# Tuning a nanobody against a barstar domain protein

The starting design is a nanobody that sits against a mostly helical face of its target, a bacterial barstar (barnase inhibitor) domain-containing protein.

Starting nanobody: QLQLVESGGGLVQAGGSMRLSCAASRNIANYYVGWHRQAPGKQRELVAKIFTSLTIYADSVKGRFTISRDNTKNTVYLQMNSLKVEDTAVYYCAARPSGSGETYWGQGTQVTVSS

Target: MATVQLAGDRITDWDSFHTESAQAFGFPDFYGRNMDAWVDCLSYLRDDEGMCRFKLKPKEVLTIEISHSADLHKRLPDLVEDVEFCCTAINDRCEDYGEPPVIELVWK

Computed backbone of the complex, before any changes:
């Protein structure tokens, strides 16, 4: 079981979201700091050579817990919507390859 | 300012197909672009959304509808197959730039599915 936590109260804008993401997931130094890059970095979780610190076993799921999320929803609703879109799209792509969902997004 | 114009709606029999187009007045390659629909007496609901090559669909349309884009034409499409009477609604195109910005809405196009 793999779990990563993001502190929603440290996310005050898109820039801080990318900073917190890069630190929590261990994205490479060349991380592009946009949602294309975020999805790309999280698209290889079950691969031998990934783009973050997590290397999942087959069928293993990464749980992404985002704390203080009620406040985050109020302050940055577009950010929350985009994170949900990207996680859903990554999981749907797994299904297209005949694999189980790889990400579980948890709002705390 | 971004302008969005929907086209392709009309009357179709259940089981039929229809393709909607959303033409944008400028480049939308870095936009989240979605199709929403609103049936009489119901809340507007997301049908499908596309961002770069990523797509999501409402459960009610999965396997029947396909969203796609042609960035050379600044146009997003919704291919609707196996249409049902419950798909009857006004379909709206919406676009919002990635990162920040305002959501822009089209005027809508009516889709009517007869039994």
């Amino acid at each position: 079981m793999a779990t990563v936590q993001l502190a929603g109260d440290r996310i005050t804008d898109w820039d801080s979201f990318h900073t917190e993401s890069a630190q929590a997931f261990g994205f490479p130094d060349f991380y592009g700091r946009n949602m294309d890059a975020w999805v790309d970095c999280l698209s290889y979780l079950r691969d031998d050579e990934g783009m973050c610190r997590f290397k999942l076993k087959p069928k293993e799921v990464l749980t992404i817990e985002i704390s203080h999320s009620a406040d985050l929803h109020k302050r940055l609703p577009d950010l929350v919507e985009d994170v949900e879109f990207c996680c859903t799209a990554i999981n749907d792509r797994c299904e297209d390859y005949g694999e189980p969902p790889v990400i579980e997004l948890v709002w705390k | 300012q971004l302008q969005l114009v929907e086209s392709g709606g009309g009357l179709v029999q259940a089981g039929g197909s229809m393709r909607l187009s959303c033409a944008a007045s400028r480049n939308i390659a870095n936009y989240y672009v979605g199709w929403h629909r609103q049936a009489p007496g119901k809340q507007r609901e997301l049908v499908a959304k596309i961002f770069t090559s990523l797509t999501i669909y409402a459960d009610s349309v999965k396997g029947r509808f396909t969203i796609s884009r042609d960035n050379t034409k600044n146009t997003v499409y919704l291919q609707m197959n196996s249409l049902k009477v419950e798909d009857t609604a006004v379909y709206y195109c919406a676009a919002r730039p990635s990162g920040s910005g305002e959501t822009y809405w089209g005027q809508g196009t009516q889709v009517t599915v007869s039994s």

Residues are numbered sequentially along each chain, not by an antibody scheme. The nanobody's Y32 in CDR1 and K49, F51, L54 and I56 in CDR2 gather around the target's F85. Its K49 and R96 form salt bridges with the target's E81 and D82 respectively, T52 hydrogen-bonds to target D36, and the G99 backbone to target W14.

All structures and binding changes here are computed predictions, not measurements. Each step mutates the reference, meaning the best nanobody so far, and is compared with it.

## 1. G101->R

What does G101->R do in CDR3? Predicted affinity falls, so the start remains the reference. Glycine only grazes the target's D78, and although arginine might seem a natural partner for that acid, the variant has no reliable pose to show what goes against it.

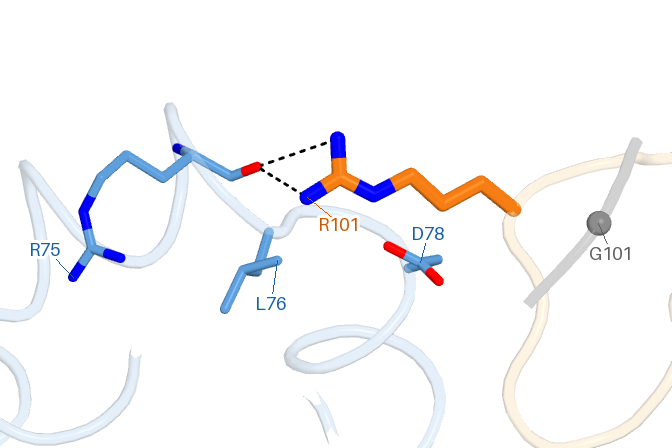
G101->R near target R75, L76 and D78, with the old side chain gray, the new one orange and target residues blue. In every panel, a dashed line is a polar contact in that particular model; only those that persist from model to model count as bonds in the text.

## 2. I56->Y

How does I56->Y fare in CDR2? It lowers predicted affinity and is dropped. Isoleucine rests against the target's helical F85, T88 and A89. Tyrosine cannot be placed with confidence, and its large ring may fit this patch poorly.

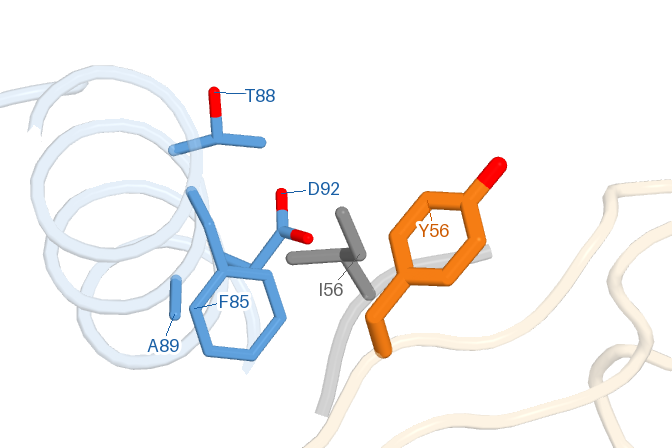
I56->Y with target F85, T88, A89 and D92.

## 3. I56->N

What about a smaller, polar residue, with I56->N? Predicted affinity falls again, and isoleucine stays. The pose is uncertain, but an amide is probably a poor substitute for hydrocarbon against the target's F85 and A89.

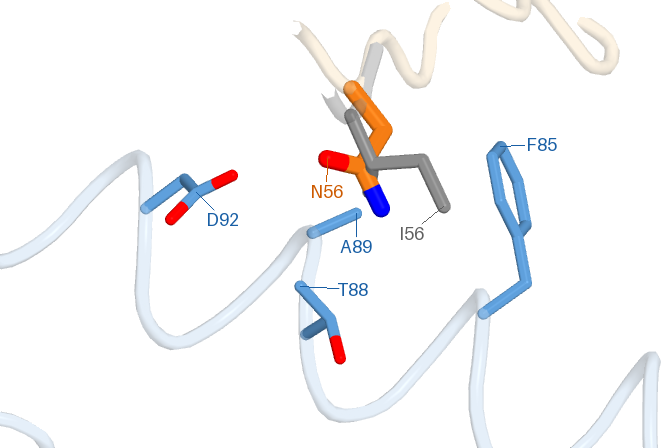
I56->N with target F85, T88, A89 and D92.

## 4. L54->I

Does swapping isomers in CDR2, L54->I, matter? Yes: predicted affinity falls, so leucine is kept. It nestles against the target's V39, F85 and A89, whereas the variant finds no dependable pose. Branching closer to the backbone may spoil that fit.

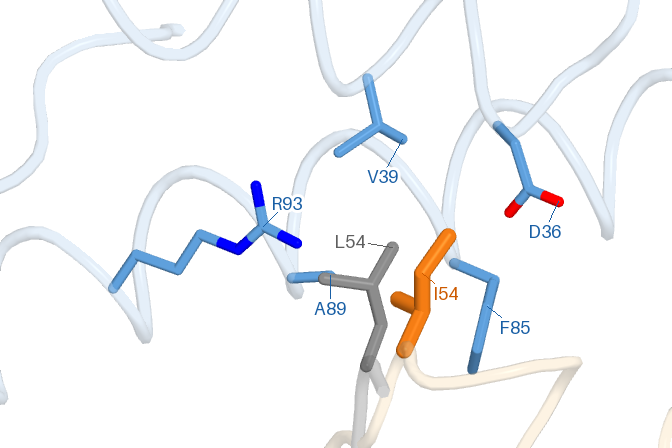
L54->I among target D36, V39, F85, A89 and R93.

## 5. T52->K

What follows from T52->K, also in CDR2? The mutation lowers predicted affinity and is set aside. Threonine touches and hydrogen-bonds to the target's D36. Lysine offers a complementary charge but may be too long for so close a partner, though its placement is unresolved.

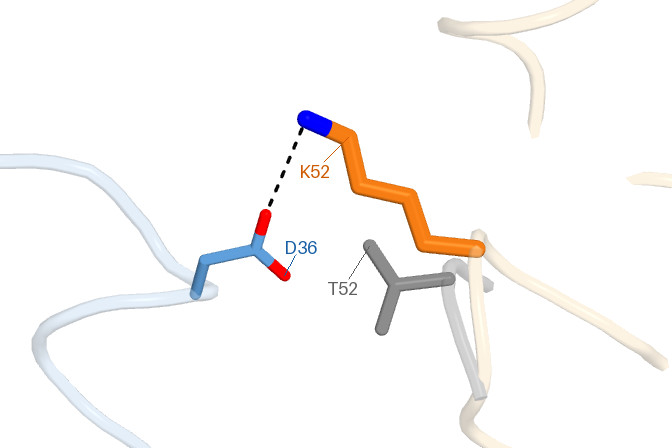
T52->K beside target D36.

## 6. Y32->F

What happens when Y32->F removes a hydroxyl from CDR1? Predicted affinity holds about level, and the reference keeps tyrosine. Phenylalanine preserves the packing against the target's D82 and F85 and adds C86, while binder T52 loses its hydrogen bond to target D36. The tyrosine hydroxyl appears dispensable.

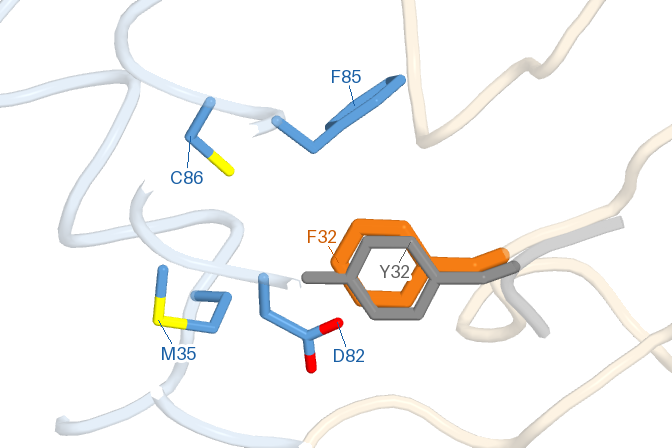
Y32->F with target M35, D82, F85 and C86.

## 7. Y32->I

And if Y32->I makes that side chain aliphatic? Predicted affinity falls, leaving tyrosine in place. No trustworthy pose emerges, but the contrast with phenylalanine suggests that the target's D82 and F85 are best met by a flat ring.

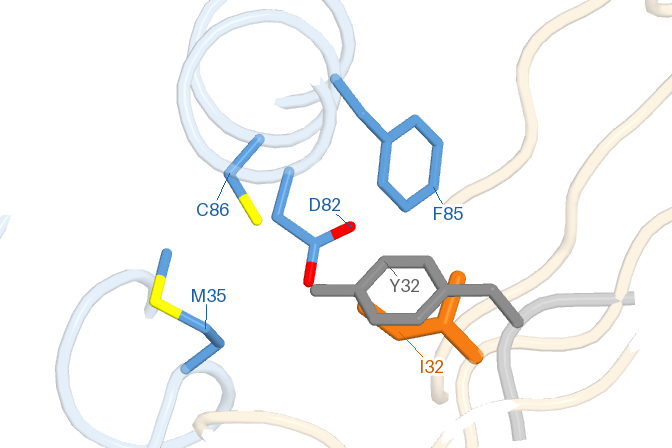
Y32->I with target M35, D82, F85 and C86.

## 8. R96->N

How does the design respond to R96->N in CDR3? Its predicted affinity falls, and arginine is retained. Arginine lies against the target's D78 and pairs with D82. The variant's geometry is unclear, but losing both reach and charge likely matters beside these acids.

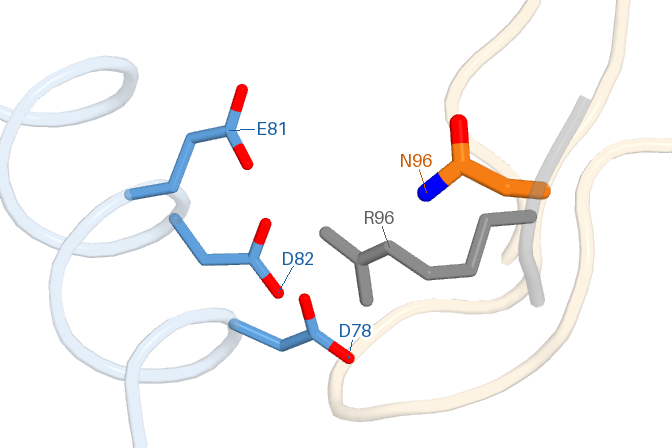
R96->N facing target D78, E81 and D82.

## 9. Y32->W

What does a larger ring, Y32->W, bring to CDR1? It brings a fall in predicted affinity, so the reference stands. Tyrosine's contacts with the target's D82 and F85 give way to an uncertain pose. The site may have room for only a single ring.

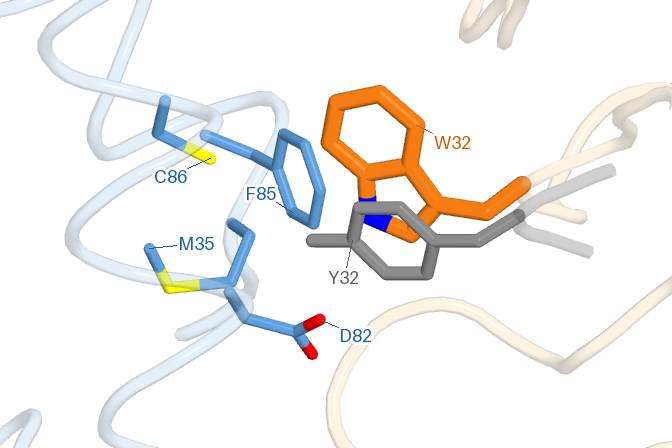
Y32->W with target M35, D82, F85 and C86.

## 10. G101->S

Where does G101->S in CDR3 lead? Predicted affinity rises, and this variant becomes the reference. Where glycine hardly meets the target's D78, serine hydrogen-bonds to it. A small hydroxyl suits a nearby carboxylate, which plausibly explains the gain.

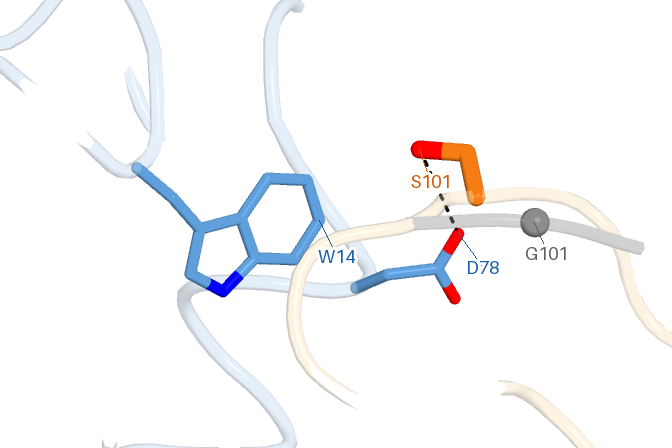
G101->S near target W14 and D78.

## 11. I56->E

What is the effect of an acid in CDR2, through I56->E? Predicted affinity falls steeply, and the mutation is discarded. There is no reliable pose, but glutamate would bring charge to isoleucine's largely nonpolar patch of target F85, T88 and A89. The target's nearby D92 may also repel it.

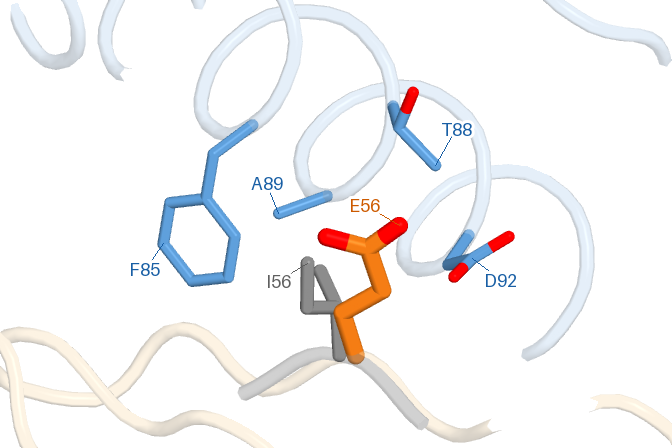
I56->E with target F85, T88, A89 and D92.

## 12. S100->I

Does S100->I in CDR3 make a difference? Predicted affinity scarcely moves, so serine stays. Serine brushes the target's W14 and D78, and isoleucine brushes only W14. The added hydrocarbon seems to find little to rest against.

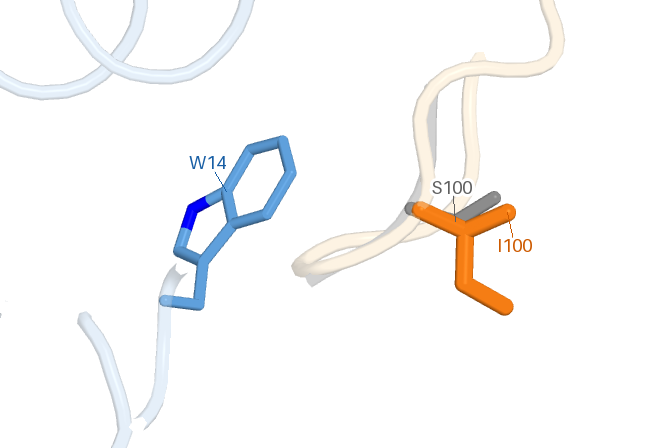
S100->I beside target W14.

## 13. R96->F

How does an aromatic ring do in CDR3, with R96->F? Predicted affinity falls sharply, and arginine remains. In the current reference it forms salt bridges with both D78 and D82 of the target. Phenylalanine, whose placement is uncertain, can make neither, which again suggests a need for positive charge.

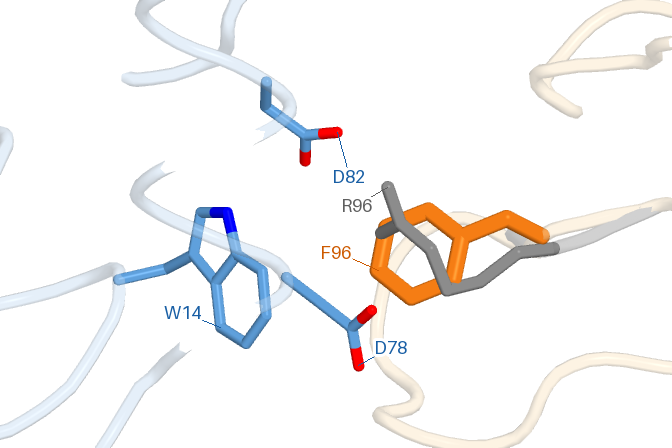
R96->F, laid onto the reference's pose, with target W14, D78 and D82.

## 14. K49->R

What comes of trading one base for another in CDR2, K49->R? A large fall in predicted affinity follows, so lysine is kept. It pairs with the target's E81 and leans on F85. Arginine preserves the charge but yields no convincing pose, perhaps because its broad tip does not fit.

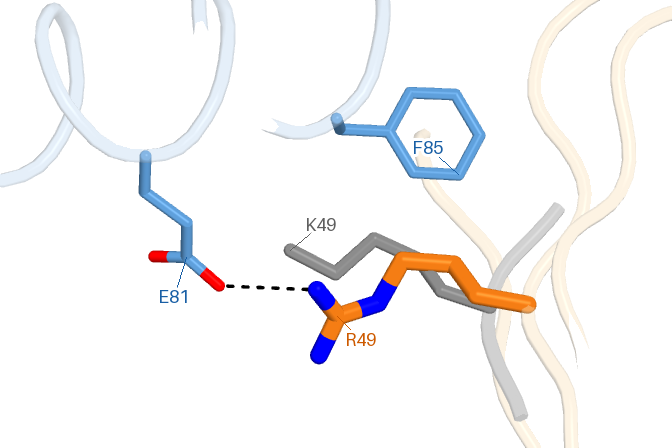
K49->R next to target E81 and F85.

## 15. S53->D

How does S53->D play out in CDR2? It raises predicted affinity and joins S101 in a new reference. Serine has no consistent contact with the target, while aspartate forms a salt bridge with the target's R93. The gain probably comes from giving this basic residue an acidic partner.

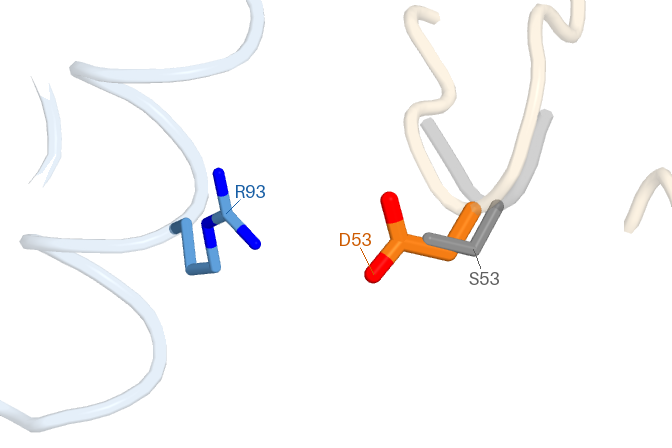
S53->D beside target R93.

## 16. S98->D

What does the same exchange do in CDR3, as S98->D? Predicted affinity rises, and the reference takes on this mutation too. Serine only skims the target's M35, whereas aspartate packs against it and hydrogen-bonds to its backbone. These contacts apparently outweigh the cost of sitting near the target's like-charged D82.

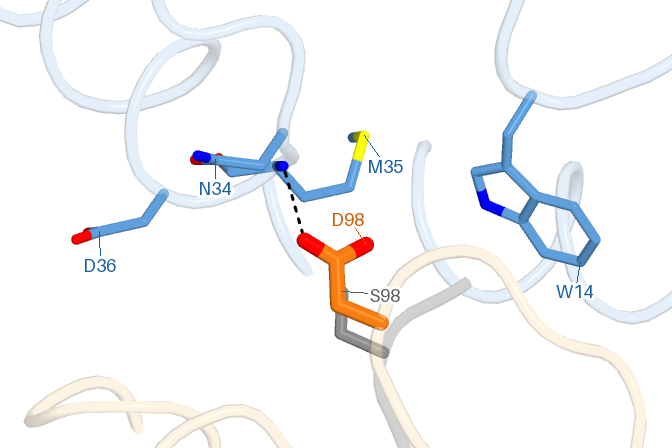
S98->D with target W14, N34, M35 and D36.

## 17. S100->F

What changes when S100->F puts a ring in CDR3? Predicted affinity stays about the same, and the reference is unchanged. Both side chains make only glancing contact with the target's W14, so this position seems peripheral, as it does with isoleucine.

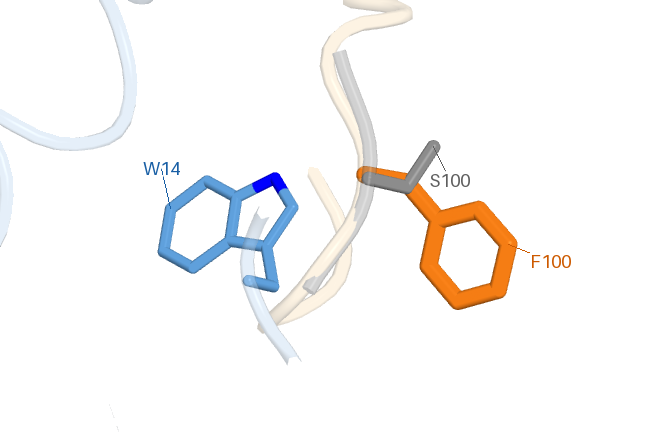
S100->F beside target W14.

## 18. D98->L

What if D98->L removes a charge from CDR3? Predicted affinity falls a long way, so aspartate stays. Leucine touches the target's M35, D82 and C86, but the hydrogen bond to the M35 backbone is gone and the nanobody shifts.

Binder Y32 gains contact with target E81 and a hydrogen bond to target D82, and binder R96 gains a salt bridge to that same E81. However, binder Y32 and K49 come off the target's F85, and binder F51 leaves the target's M35. The aspartate's hydrogen bond may help hold the central packing in register.

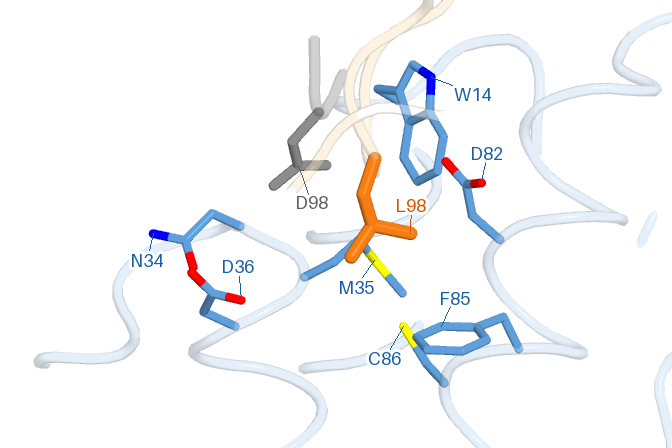
D98->L among target W14, N34, M35, D36, D82, F85 and C86.

## 19. S101->R

How does S101->R fare in CDR3? Predicted affinity is essentially unchanged, and the reference keeps serine. Arginine gives up the hydrogen bond to the target's D78 but lies against its W14 and bonds to the backbone of its R75, seemingly an even trade. The contrast with step 1 suggests that arginine's effect depends on the rest of the binder, which now carries D53 and D98.

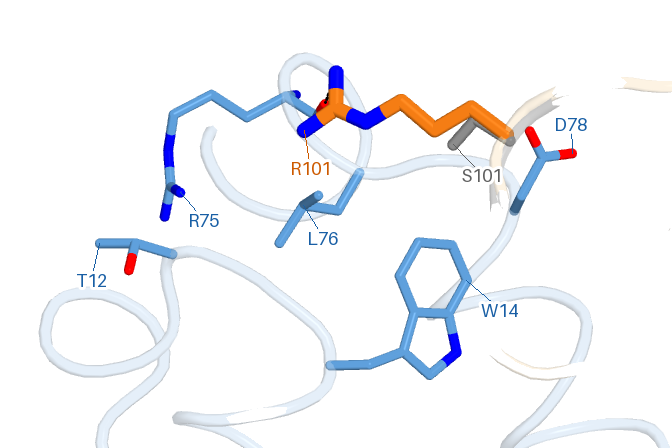
S101->R with target T12, W14, R75, L76 and D78.

## The resulting design

The best variant in the series carries S53->D+S98->D+G101->S. Its predicted affinity is far above that of the start, and its interface is modelled with confidence.

Final nanobody: QLQLVESGGGLVQAGGSMRLSCAASRNIANYYVGWHRQAPGKQRELVAKIFTDLTIYADSVKGRFTISRDNTKNTVYLQMNSLKVEDTAVYYCAARPDGSSETYWGQGTQVTVSS

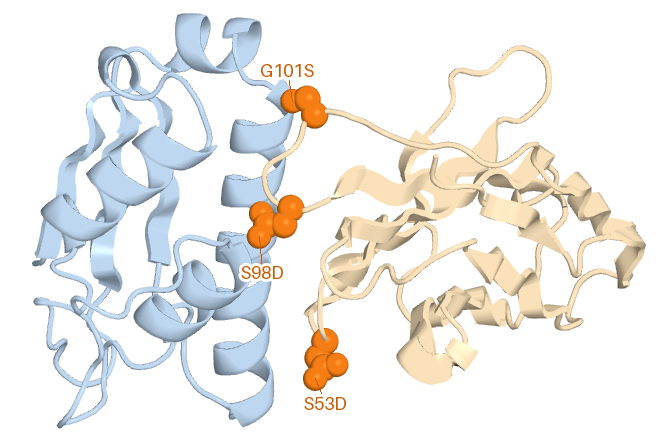
The whole final complex, with the target pale blue, the binder pale orange and the side chains of S53->D+S98->D+G101->S as orange spheres.

## What this target wants from a binder

The predictions favor closely fitted packing around the target's F85. On the binder, that means a single aromatic ring at 32, leucine at 54 and isoleucine at 56, alongside F51, which is not varied here.

Around this core, they favor polar binder residues matched to local partners: K49 for the target's E81, R96 for its D78 and D82, D53 for its R93, and T52 against its D36. In CDR3, aspartate at 98 bonds to the target's M35 backbone and serine at 101 to its D78. Binder position 100 accepts larger hydrophobic residues without predicted benefit, and arginine at 101 is tolerated only in the later background.

The predictions argue most strongly against glutamate at binder position 56, phenylalanine at 96, leucine at 98 and arginine at 49. They also disfavor lysine at 52, tyrosine or asparagine at 56, asparagine at 96, and isoleucine or tryptophan at 32. Even K49->R and L54->I lower predicted affinity, so a side chain here appears to need a matching shape as well as matching chemistry.